Shaping a minibinder against an acylphosphatase

The starting design was a 94-residue helical minibinder that rested its first and fourth helices against an acylphosphatase from Planctomycetota. All structures and outcomes here came from computational prediction, and no binding was measured in an experiment.

Target sequence: MIPTSQTTSERVVFLGRVQGVGFRQRTRSLARRFPVIGYVRNQADGSVELVVQGPMTGVNGLIEAIEADFAGMISQSERQPWPRSEEFAGFDIRF

Starting binder sequence: QKKKITKKEYRELMQLMDNYMDKIVEGEPGKKEKKAIEKAIKKYSKYKEVKKLLKKAIKKGKKYEKPYGKKEKGLKEFMKEGAEINEKLEKLVQ

The binder's first helix ran along the target's loop at Gln19, Gly20 and Val21 and on to the helix carrying Arg24, Gln25 and Arg26. Its fourth helix reached the target's Arg17, Arg26, Asp69 and Phe70. Each trial made one substitution in the binder and was compared with the current lead, initially this design.

The first trial changed Met21 to Ile in the first helix, where the methionine lay against the target's Gly20 and Val21. The variant ranked worse. Isoleucine only grazed target Gly20 and Gly22, and although contacts appeared earlier in the helix, binder Asp22 lost its hold on target Gln25. A branched side chain may have been awkward so close to the loop.

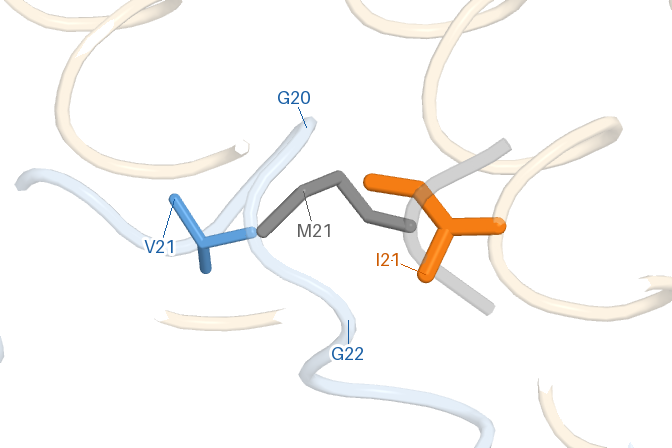
Met21 to Ile beside target Gly20, Val21 and Gly22, with the old side chain gray, the new one orange and target residues blue. Here and below, any dashes link polar atoms that lie close in one sampled model; the discussion ignores those that don't recur across predictions.

Next came Glu26 to Thr, further along that helix. The glutamate touched target Gln25 and formed a salt bridge with Arg28. The modelled interface deteriorated. Threonine kept the Gln25 contact without the bridge, and binder Asp22 and Val25 lost contacts too. Threonine branches next to the backbone and suits helices poorly, which may have unsettled its neighbours.

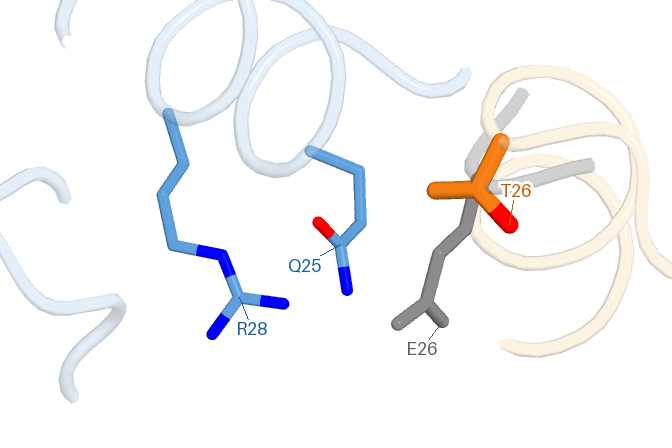
Glu26 to Thr, with target Gln25 and Arg28.

Trial 3 took Glu72 to Trp in a binder loop. This glutamate bridged to the target's Arg26 and Arg33, though it also sat near the like-charged Asp69. The design ranked far worse, and the binder could not be placed reliably. A bulky neutral ring cannot form those salt bridges, which probably mattered more than relieving the repulsion.

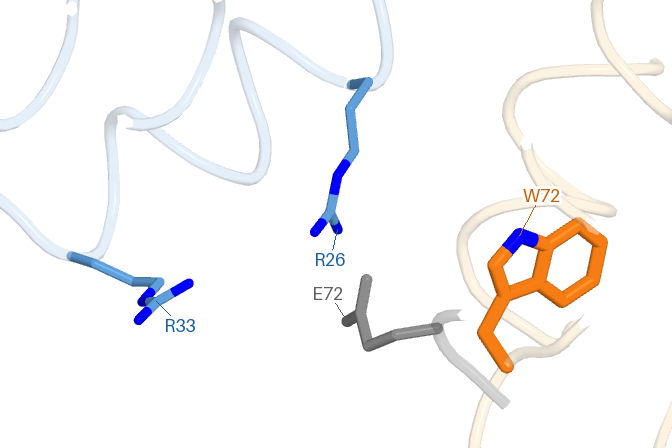
Glu72 to Trp, with target Arg26 and Arg33.

Lys76 to Glu reversed a charge in the fourth helix, where the lysine lay against target Asp69 in a salt bridge. The modelled interface deteriorated sharply, leaving no trustworthy pose. An attraction had presumably become a repulsion between acids.

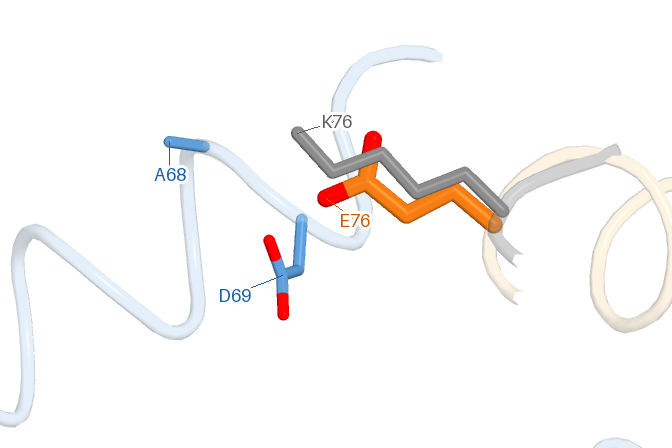
Lys76 to Glu, overlaid on the earlier design's pose, with target Ala68 and Asp69.

Trial 5 changed Asp22 to Trp in the first helix. The aspartate nestled against target Arg24 and Gln25, pairing with the arginine's charge and hydrogen bonding to the glutamine's backbone. This ranked far worse, with the binder's position uncertain. Tryptophan likely both crowded the site and left those polar groups without a partner.

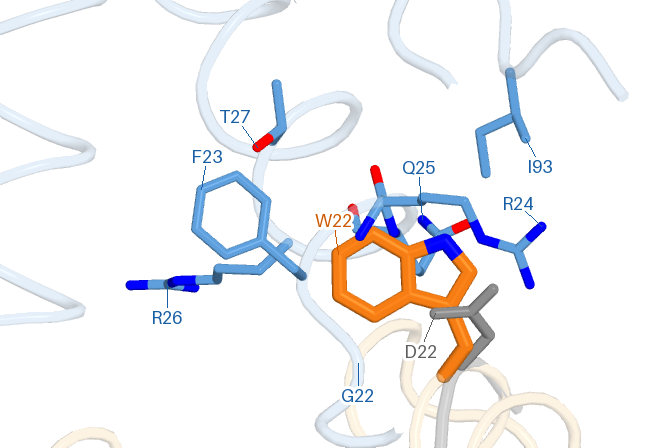
Asp22 to Trp, overlaid on the earlier design's pose, with the target's Gly22 through Thr27 and Ile93.

Trial 6 changed Met21 to Ala, at the position facing target Gly20 and Val21. The modelled interface improved, and this became the current lead. Alanine still touched target Val21, which binder Met79 now reached as well. Binder Asn19 gained a hydrogen bond to target Arg24, and binder Met14 met target Gln19. Taken with the isoleucine result, this suggested that a small side chain let the helix settle better.

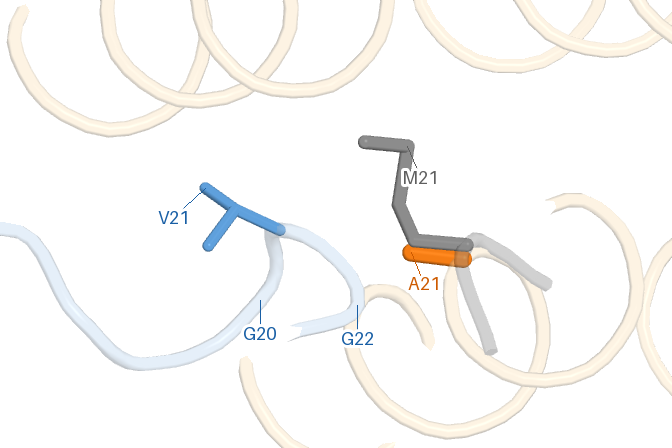
Met21 to Ala, with target Gly20, Val21 and Gly22.

A helical turn earlier, Met17 to Ile replaced a side chain that by now only brushed target Gly20. It ranked better and was carried forward. Isoleucine's own contact was just as faint, but binder Asp18 gained hydrogen bonds to the backbone of target Val21 and Gly22 and a salt bridge with Arg24, while binder Asn86 lost its bond to target Gly20. The benefit seemed indirect, through the seating of the neighbouring aspartate.

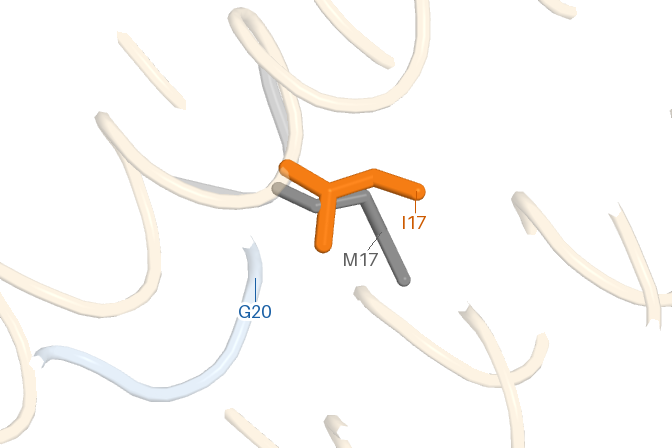
Met17 to Ile, with target Gly20.

Trial 8 tried Glu26 to Ala, removing the side chain that touched target Gln25 and bridged to Arg28. The variant ranked better and joined the earlier gains in the current lead. Alanine kept the Gln25 contact, and binder Gln15 gained a hydrogen bond to target Asn42. The bridge was evidently dispensable here. Since threonine had also removed it, the difference may have been alanine's liking for helices, although the two were tried on different leads.

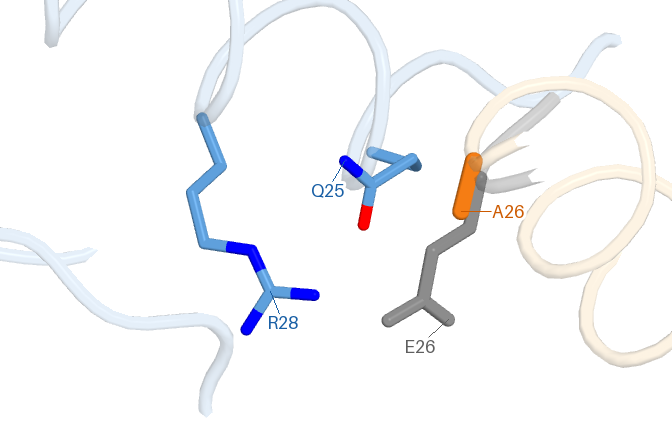
Glu26 to Ala, with target Gln25 and Arg28.

Ile17 to Leu swapped one isomer for another, at a point when the isoleucine sat snugly against target Gly20. The modelled interface deteriorated. Leucine only skimmed the glycine, and despite some new packing elsewhere, binder Asp18 lost its bonds to the backbone of target Val21 and Gly22. Isoleucine's particular shape apparently supported those bonds better than either leucine or methionine did.

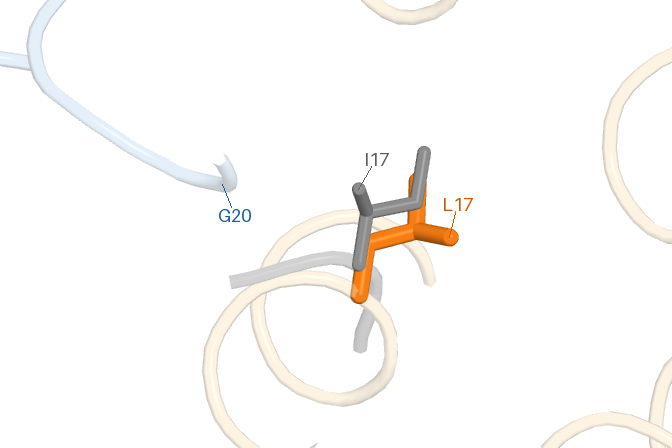
Ile17 to Leu, with target Gly20.

Trial 10 changed Glu87 to Lys in the fourth helix. In the current lead, this glutamate leaned on target Arg17 without a salt bridge. The ranking was essentially unchanged, so the glutamate stayed. Lysine leaned on the same arginine, suggesting that this contact depended little on charge.

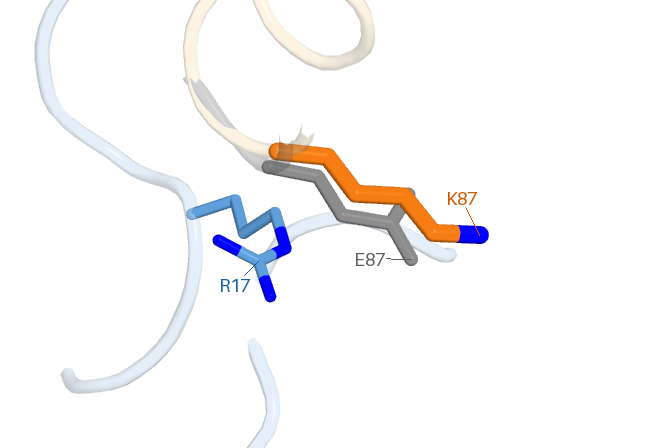
Glu87 to Lys, with target Arg17.

Back in the first helix, Met14 to His altered a residue in only light contact with target Gln19 and Gly20. The design ranked far worse and had no dependable pose. Those light contacts did not explain so large a loss, though a rigid polar ring may have fitted badly where a flexible chain had lain.

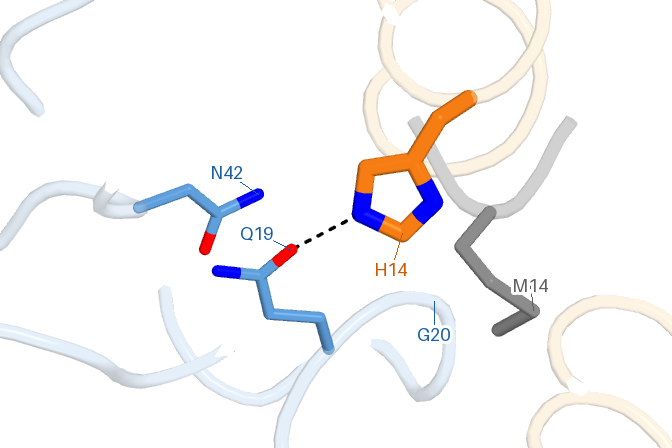
Met14 to His, with target Gln19, Gly20 and Asn42.

Trial 12 changed Val25 to Lys, also in the first helix, where the valine was tucked against target Gln25 and Arg26. The modelled interface deteriorated severely, and the binder's placement became uncertain. A long positive side chain beside the arginine was probably a poor replacement for a compact nonpolar one.

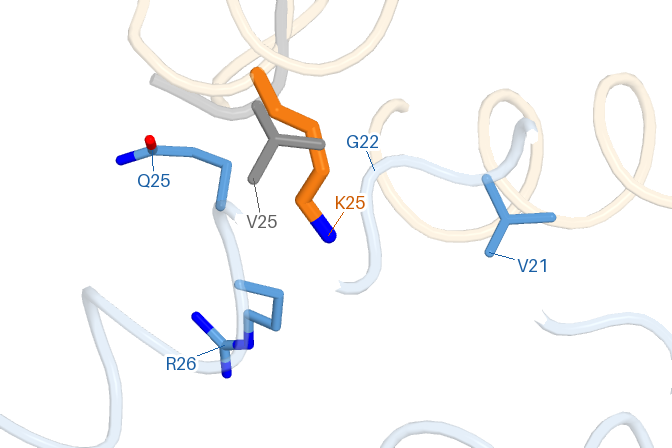
Val25 to Lys, with target Val21, Gly22, Gln25 and Arg26.

Then came Asp18 to Tyr. This first-helix aspartate lay against target Gln19 and Gly20, hydrogen bonded to Asn42 and to the backbone from Gly20 to Gly22, and bridged to Arg24. The variant ranked far worse, without a credible pose. Backbone amides beside an arginine make a natural cradle for a small anion, and a large neutral ring likely could not fill that role.

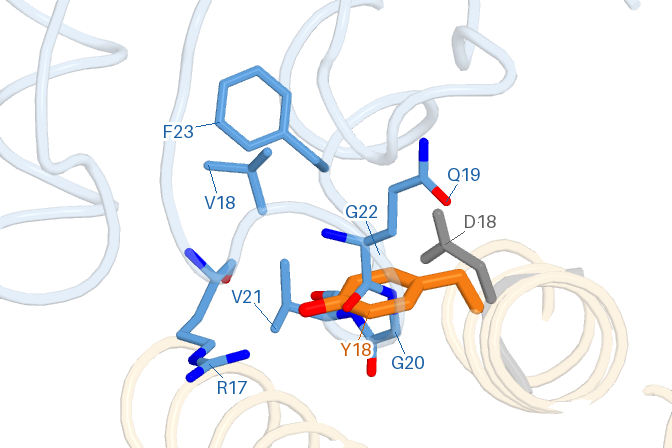
Asp18 to Tyr, overlaid on the earlier design's pose, with the target's Arg17 through Phe23.

Trial 14 enlarged Tyr10 to Trp in the first helix, where the tyrosine just reached target Arg17. The design ranked about the same and was not kept. Tryptophan settled against target Asp45 and Gly46, while the salt bridge to target Arg17 passed from binder Glu90 to Glu87 and some hydrogen bonds disappeared. Gains and losses seemed to cancel.

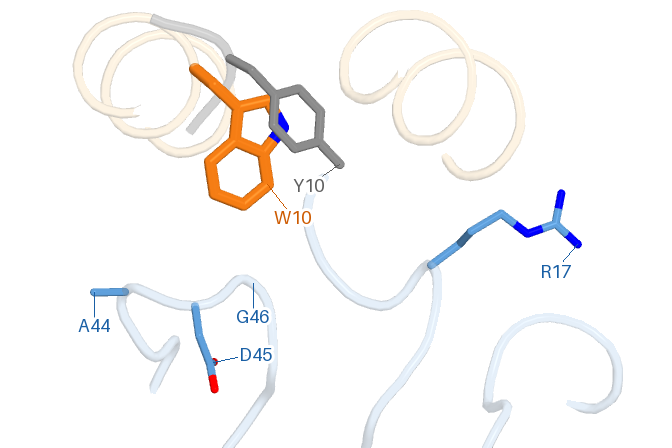
Tyr10 to Trp, with target Arg17, Ala44, Asp45 and Gly46.

In the fourth helix, Met79 to Phe changed a residue resting on the target's Val21, Arg26, Phe70 and Met73. The modelled interface improved, making this the current lead. Phenylalanine kept all those partners and added target Asp69, although binder Leu75 came away from target Arg26. A broad ring probably covered this largely nonpolar patch more fully.

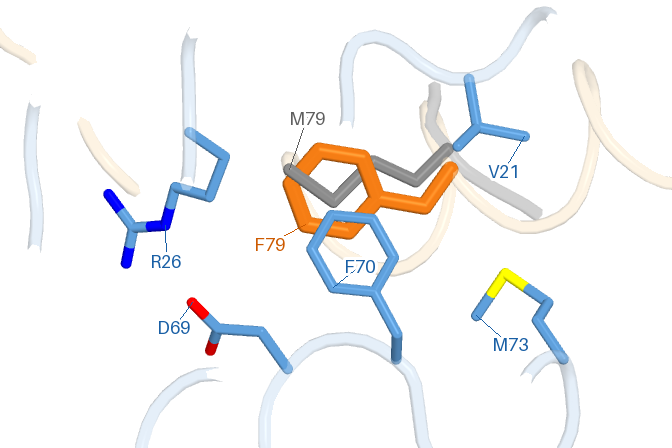
Met79 to Phe, with target Val21, Arg26, Asp69, Phe70 and Met73.

Trial 16 took Arg11 to Met in the first helix. The arginine lay along target Ala44 and Asp45 and hydrogen bonded to their backbone. The ranking held steady, and the arginine was retained. Methionine gave up those bonds and touched target Gly46 instead, so this edge appeared to accept either kind of contact.

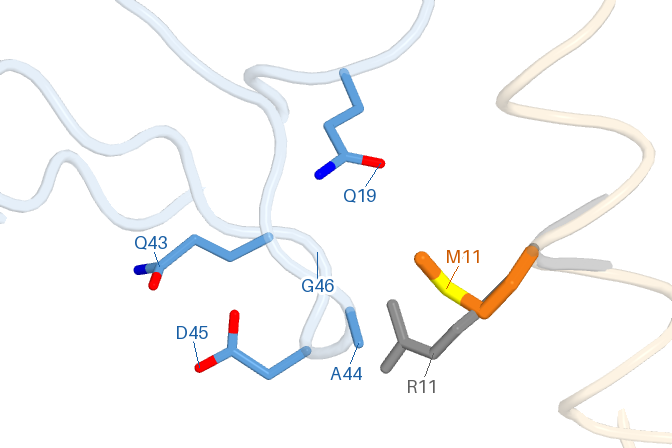
Arg11 to Met, with target Gln19 and Gln43 through Gly46.

Trial 17 changed Phe79 to Asn, replacing the ring that spanned target Val21, Arg26, Asp69, Phe70 and Met73. It ranked far worse. Asparagine reached only Val21 and Met73, binder Glu72 lost its salt bridges, and binder Ile17 left target Gly20. A short polar side chain apparently could not cover the patch as methionine or phenylalanine had, and nearby contacts suffered with it.

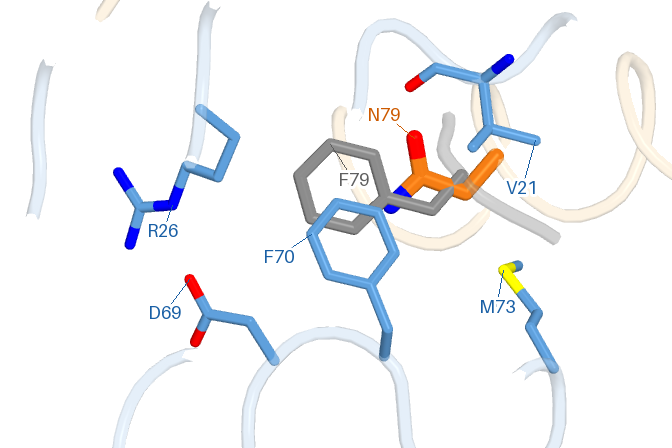
Phe79 to Asn, with target Val21, Arg26, Asp69, Phe70 and Met73.

The best design overall was the one from trial 15, combining Met17 to Ile, Met21 to Ala, Glu26 to Ala and Met79 to Phe. It ranked far better than the start, and its interface was predicted with confidence.

Final binder sequence: QKKKITKKEYRELMQLIDNYADKIVAGEPGKKEKKAIEKAIKKYSKYKEVKKLLKKAIKKGKKYEKPYGKKEKGLKEFFKEGAEINEKLEKLVQ

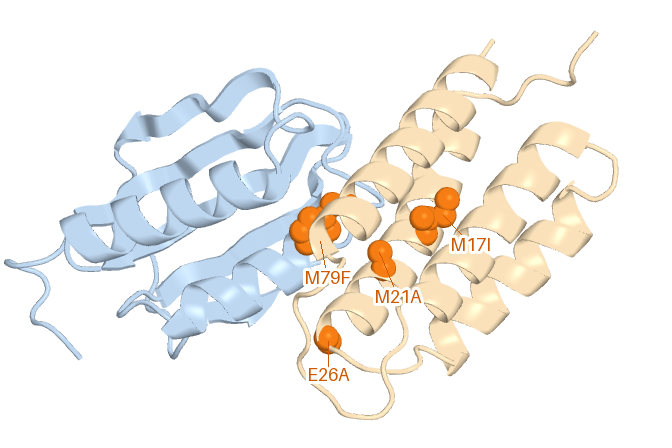
The whole final complex, with the target pale blue, the binder pale orange and the side chains that differ from the start as orange spheres.

For this target, the predictions favored small acids at binder positions 18 and 22, meeting the target's Arg24 and the backbone around it, and a glutamate at 72 facing target Arg26 and Arg33. Between these anchors they favored compact nonpolar side chains, with isoleucine at binder position 17, alanine at 21 and valine at 25, plus alanine at 26. The place for a large hydrophobic ring was binder position 79, over target Val21, Phe70 and Met73. Binder positions 10, 11 and 87 tolerated the substitutions tried.

The predictions disfavored aromatic rings in place of the anchoring acids, histidine at binder position 14, leucine at 17, isoleucine or threonine where alanine served, and a short polar residue at 79. They also argued against bringing like charges together, as with a lysine at binder position 25 beside target Arg26 or a glutamate at 76 beside target Asp69.